The starting design was a 124-residue nanobody modelled against an MmcQ/YjbR family DNA-binding protein from Oxalobacteraceae. It sat across a loop near the target's N-terminus and a stretch near its C-terminus, engaging them mainly through CDR2 and CDR3. All structures and outcomes here were computed rather than measured, and real binding may differ.

Target sequence: MKIQQAKALCRSLPGATEDVKWESTLVFSVGGKMFAATDNGHHARRLSLKVDDDLFLGLTGRDGIIPAPYLARAKWIRIEDIQTVSDAELIDLIKRAHQLILHKLSKKLQREILGDAQA

Starting nanobody: EVQVVESGGGLVQPGGSLRLSCAASGFDLGSPTSVLAWYRQAPGNQHERVAIIFGPVYTYYRDSVKGRFTISRDNAKNTGYLQMNSLKSEDTAVYYCATGTNSYRYLRRSNFYWGQGTQVTVSS

Structure prediction before any mutation:
Amino acid sequence: MKIQQAKALCRSLPGATEDVKWESTLVFSVGGKMFAATDNGHHARRLSLKVDDDLFLGLTGRDGIIPAPYLARAKWIRIEDIQTVSDAELIDLIKRAHQLILHKLSKKLQREILGDAQA
Amino acid sequence: EVQVVESGGGLVQPGGSLRLSCAASGFDLGSPTSVLAWYRQAPGNQHERVAIIFGPVYTYYRDSVKGRFTISRDNAKNTGYLQMNSLKSEDTAVYYCATGTNSYRYLRRSNFYWGQGTQVTVSS
Repeated sequence: MKIQQAKALCRSLPGATEDVKWESTLVFSVGGKMFAATDNGHHARRLSLKVDDDLFLGLTGRDGIIPAPYLARAKWIRIEDIQTVSDAELIDLIKRAHQLILHKLSKKLQREILGDAQA
Repeated sequence: EVQVVESGGGLVQPGGSLRLSCAASGFDLGSPTSVLAWYRQAPGNQHERVAIIFGPVYTYYRDSVKGRFTISRDNAKNTGYLQMNSLKSEDTAVYYCATGTNSYRYLRRSNFYWGQGTQVTVSS
């Protein structure tokens, strides 16, 4: 998967927003909390993601995946080149990153983001 | 002008299957920020969301249909689908397709484009 496809996937997730932070980092958030980050540019190859606490050690033990700088205590990984990960696995990791952050939001905000109001 | 047209409803026996279609025009279902949803209303005015897909891969289902219904889309035909398997009498309703755009903070139903509905009847 190329970086523009990964960015498009992040944009498609419920309630996703994007912003450039720290001069050059493109950040994707849900409910004001980050779930993914990459370099701002068409040539970026790396992607940082929130992961499950129990998957962190296994993921960062793989070649090309490291603890995300400044975010390792929060159990973020950085994939140094996303083209080294299968599309299916990358899609799952991105979806899961979004879910982990979404589920930390208040129940009211979760329902608003998902459009699950019974009106 | 945006139009949404449902089709594929009908009479089916319990345990049977139907595939509903949602043909869109004037709106791009292939857009990464597109949202497609199926709602249903049975007699007695209960309007409920059955399934929703955000962009290409993110799906949510009502608990009572999970495992039996599958929402999907065909971007080349600009058409969404609801595959309905293992149908039960309680699935009898008018089914509505709705489409719109994922928003910054939350999904706004007032901005959806709605079809006219297609009747599904599950009866012996």

Numbering is sequential along each chain and follows no antibody scheme. In CDR2, Phe54, Val57, Tyr58 and Tyr60 together covered target Leu13, Pro14, Lys95, His98 and Leu114. In CDR3, Asn102 hydrogen-bonded to the backbone of target Leu13 and Gly15, while Tyr106 and Leu107 lay by target Glu112. Framework Arg49 bonded to the backbone of target Leu114 and Gly115 and formed a salt bridge with Asp116. This design was the first lead.

Changing threonine 33 to arginine in CDR1 gave a predicted interface far better than the starting one. Thr33 had only grazed target Arg11, whereas Arg33 hydrogen-bonded to the backbone of target Arg11 and Ala16 and formed a salt bridge with Glu18. Its reach and multiple donors probably suited the exposed carbonyls there. Binder Tyr60 also gained a hydrogen bond to target Asp116, while Asn102 lost its bond to target Gly15. This variant became the current lead.

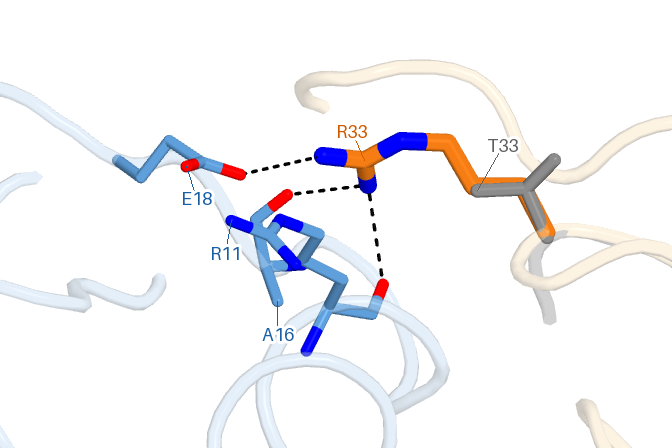
Threonine 33 to arginine, with the old side chain in gray, the new one in orange, and target Arg11, Ala16 and Glu18 in blue. Throughout, dashed lines are the polar contacts of just the one model drawn; the text counts only contacts that most of the models share.

When leucine 107 in CDR3 was changed to tyrosine, binding was predicted to weaken sharply. Leu107 had rested against target Leu114 and Gly115 and shared a main-chain hydrogen bond with Glu112. With tyrosine, the nanobody could not be placed reliably, perhaps because the larger ring prevented that close backbone approach. Leucine was kept.

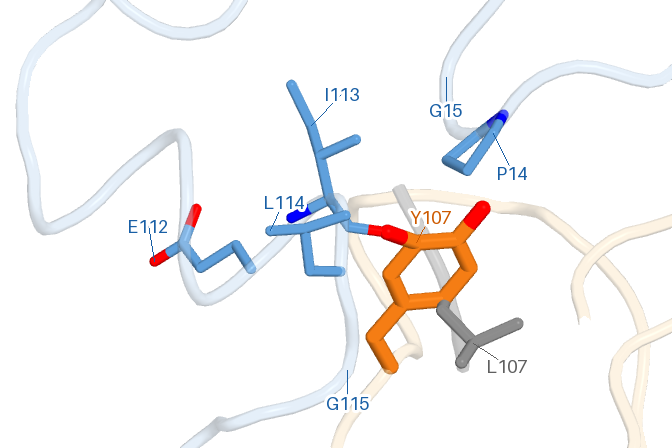
Leucine 107 to tyrosine, with target Pro14, Gly15 and Glu112 through Gly115.

Carrying proline 56 to threonine in CDR2, the nanobody was expected to bind worse than the current lead. Pro56 had brushed target Leu9 and Ser12, and threonine made no consistent contact. Proline restricts the backbone, so it may have helped by shaping the loop for its neighbours. It stayed in place.

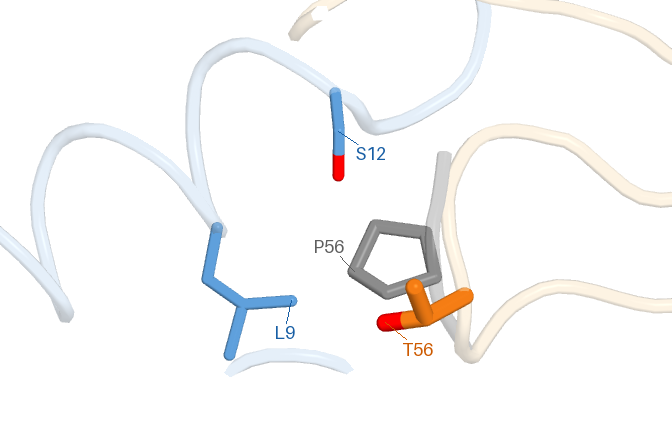
Proline 56 to threonine, beside target Leu9 and Ser12.

Given arginine 105 to leucine in CDR3, the model expected diminished binding. Arg105 had lightly touched target Gly15, Thr17, Gly31 and Ile113, while leucine found no lasting partner. A long polar side chain may fit this edge better than a shorter hydrophobic one. The substitution was dropped.

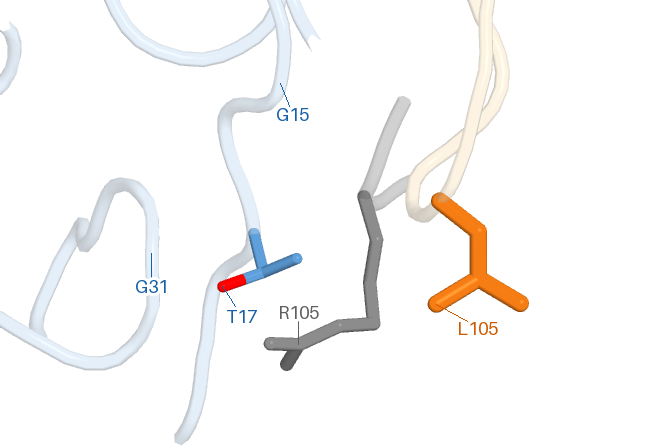
Arginine 105 to leucine, with target Gly15, Thr17 and Gly31.

Set against the current lead, proline 32 to aspartate in CDR1 came out better in the prediction. Pro32 had only skimmed target Ser12. Asp32 rested against target Ala8 and Arg11 and formed a salt bridge with the latter. That pairing probably accounted for the gain, even though binder Arg33 now lay near the like charge of Arg11. Asp32 was carried forward with Arg33.

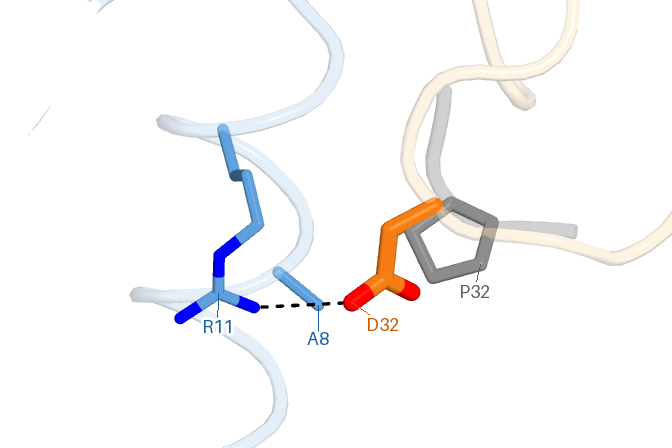
Proline 32 to aspartate, beside target Ala8 and Arg11.

Swapping asparagine 102 to tyrosine in CDR3 left the nanobody a stronger predicted binder. Asn102 had bonded to the backbone of target Leu13. Tyr102 lay over target Pro14 and Gly15 and hydrogen-bonded to the backbone of Gly15 and Ile113, apparently tying the two parts of the site together. Binder Tyr58 gained packing against target His98, while Arg33 lost its salt bridge with target Glu18 and Asp32 its contact with target Ala8. Tyr102 joined the current lead.

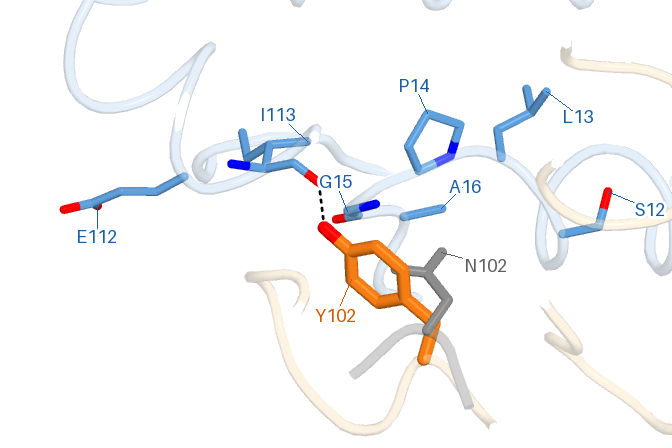
Asparagine 102 to tyrosine, with target Ser12 through Ala16, Glu112 and Ile113.

The modelled interface for arginine 33 to serine was far worse than that of the current lead. Arg33 had been leaning on target Arg11 and bonding to the backbone of Arg11 and Ala16, and the serine variant had no dependable pose. Like the original threonine, serine was probably too short to make those bonds. Arginine was retained.

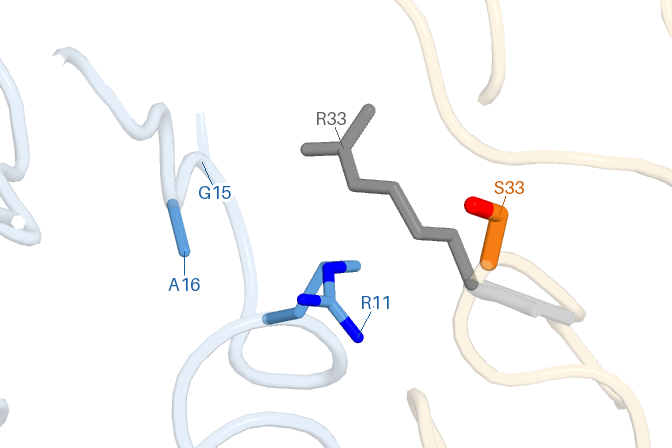
Arginine 33 to serine, laid onto the earlier design's pose, with target Arg11, Gly15 and Ala16.

When glycine 55 in CDR2 was changed to leucine, the predicted hold on the target weakened greatly. Both residues made only glancing contact with target Ser12, but other contacts shifted. Binder Arg33 lost its packing on target Arg11 and its bond to Ala16, and Val57 left target Ile91, although binder Tyr58 and Tyr104 gained contacts. A bulky side chain may have reshaped the loop and moved the nanobody. Glycine stayed.

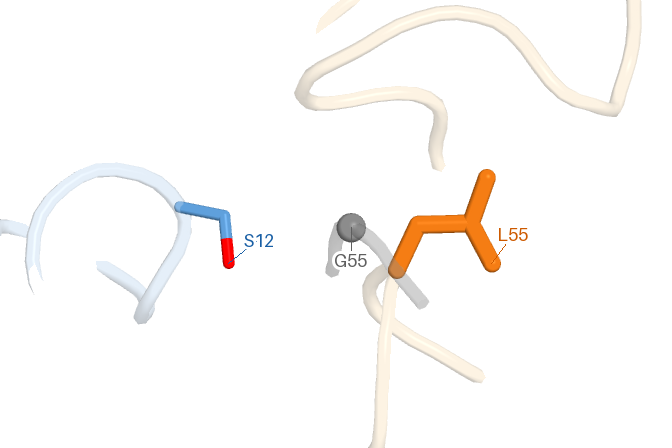
Glycine 55 to leucine, beside target Ser12.

Carrying tyrosine 60 to phenylalanine in CDR2, the nanobody was predicted to bind far worse than the current lead. The ring still met target Leu114 but lost its packing and hydrogen bond with Asp116, and binder Val57 lost touch with target Leu9. The missing hydroxyl was the only chemical difference, though that did not establish the Asp116 bond as essential. The lead was unchanged.

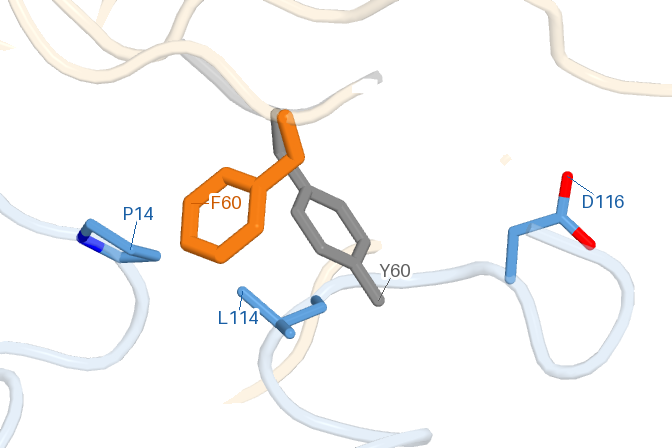
Tyrosine 60 to phenylalanine, with target Pro14, Leu114 and Asp116.

Given tyrosine 60 to methionine, the model expected essentially unaltered binding. Methionine also kept target Leu114 and gave up Asp116, so losing Asp116 could not by itself explain the phenylalanine result. A flexible chain may settle more easily than a bare ring, but the contacts left the difference unresolved. Tyr60 was kept.

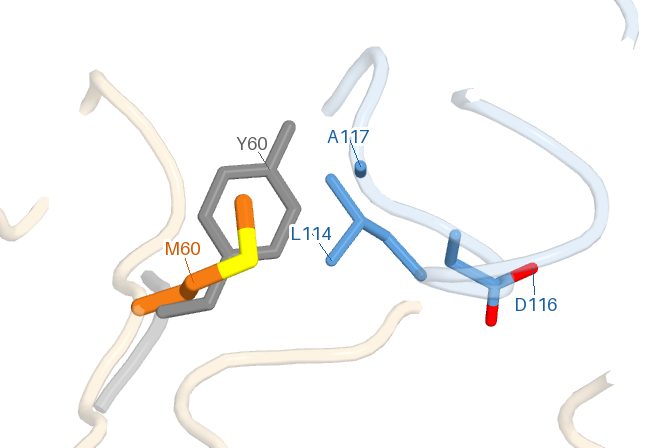
Tyrosine 60 to methionine, with target Leu114, Asp116 and Ala117.

Compared with the current lead, tyrosine 102 to leucine was computed to be far worse. Tyr102 had covered target Pro14 and Gly15 and bonded to the backbone on both sides of the site, whereas the leucine variant had no trustworthy placement. Unlike tyrosine and asparagine, leucine has no side-chain hydrogen-bonding group, which may explain the loss. It was not adopted.

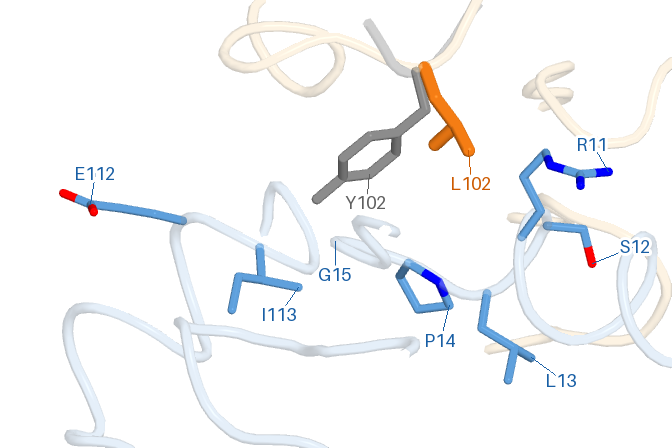
Tyrosine 102 to leucine, laid onto the earlier design's pose, with target Arg11 through Gly15, Glu112 and Ile113.

Swapping arginine 109 to leucine in CDR3 left a much weaker predicted binder. Arg109 had scarcely reached target Gln118, yet without it the binding pose became uncertain. So slight a contact did not explain the result, and an effect on loop shape or charge was only a possibility. Arg109 remained.

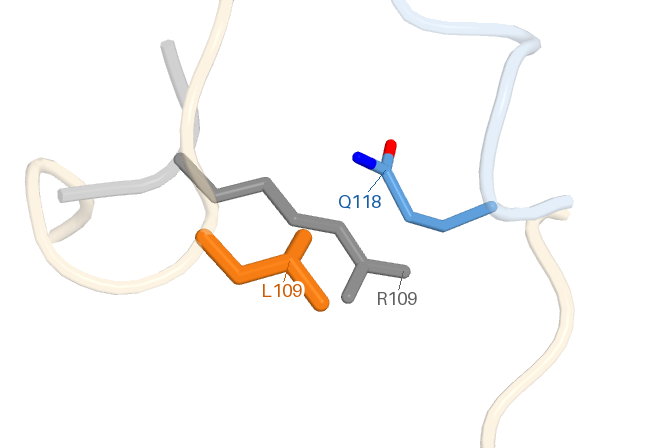
Arginine 109 to leucine, laid onto the earlier design's pose, with target Gln118.

The predicted interface for tyrosine 102 to phenylalanine was far poorer than that of the current lead. Phenylalanine preserved the ring that had covered target Pro14 and Gly15, but no reliable pose emerged. Together with the leucine and asparagine results, this suggested that the position needed a polar group to engage the target backbone. Tyrosine was retained.

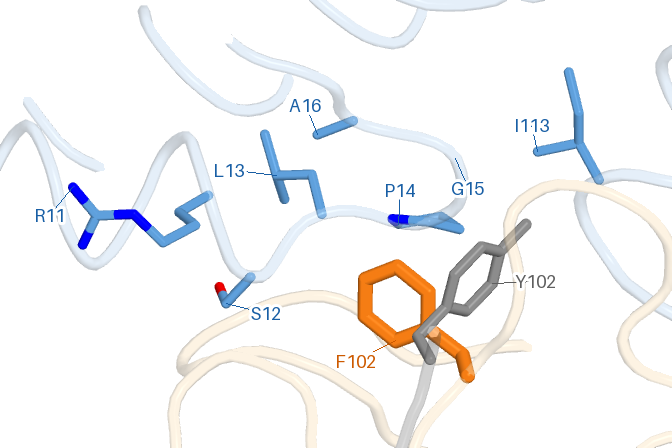
Tyrosine 102 to phenylalanine, laid onto the earlier design's pose, with target Arg11 through Ala16 and Ile113.

When phenylalanine 54 in CDR2 was changed to tyrosine, binding was expected to fall steeply. Phe54 had nestled against target Pro14 and Leu114, and the variant could not be positioned with confidence. The added hydroxyl may have lacked room or a partner in that nonpolar patch. Phenylalanine stayed.

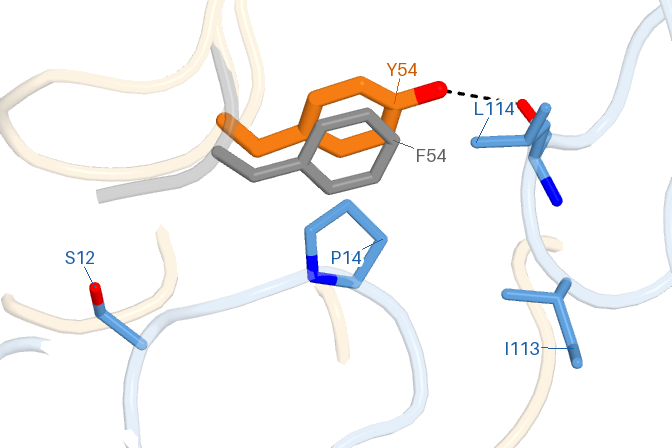
Phenylalanine 54 to tyrosine, with target Ser12, Pro14, Ile113 and Leu114.

Carrying tyrosine 106 to arginine in CDR3, the nanobody was predicted to bind much like the current lead. Both residues lay against target Glu112, and arginine added a salt bridge to it. Surface charge pairs often gain little over their interactions with water, which may have applied here. Tyr106 was kept.

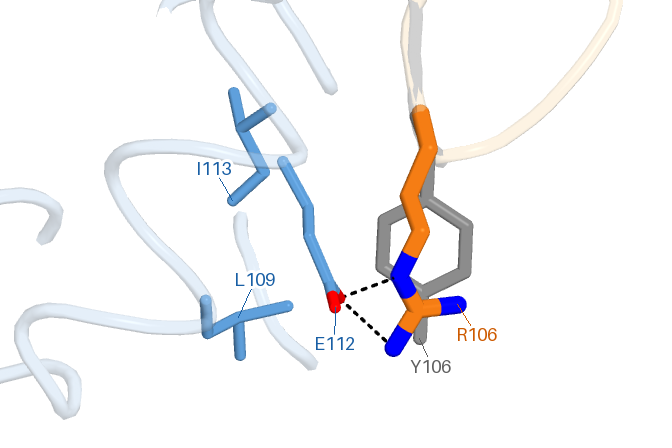
Tyrosine 106 to arginine, with target Leu109, Glu112 and Ile113.

The best design overall combined proline 32 to aspartate, threonine 33 to arginine and asparagine 102 to tyrosine. Its interface was confidently modelled, and it was predicted to bind far better than the starting design.

Final nanobody: EVQVVESGGGLVQPGGSLRLSCAASGFDLGSDRSVLAWYRQAPGNQHERVAIIFGPVYTYYRDSVKGRFTISRDNAKNTGYLQMNSLKSEDTAVYYCATGTYSYRYLRRSNFYWGQGTQVTVSS

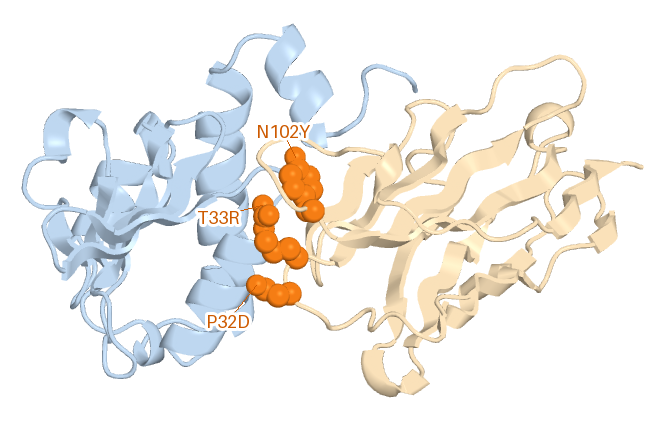
The whole final complex, with the target in pale blue, the binder in pale orange and the side chains that differ from the start as orange spheres.

For this target, the predictions favored a binder that covered the nonpolar patch at Pro14 and Leu114 while hydrogen-bonding to the exposed backbone around it. On the binder, the polar work fell to a long donor, arginine, at 33 and a hydroxyl-bearing ring, tyrosine, at 102, supported by an acid at 32 facing target Arg11. The packing called for a plain phenyl ring at 54 and leucine at 107. Binder Arg49, Val57 and Tyr58 also lined the interface but were not varied. Position 60 accepted tyrosine or methionine but not phenylalanine, and 106 accepted tyrosine or arginine.

The predictions disfavored a short side chain at 33, a purely nonpolar one at 102, and tyrosine at 54 or 107. They also favored keeping Gly55, Pro56, Arg105 and Arg109, where each substitution tried lowered expected binding despite little direct contact with the target.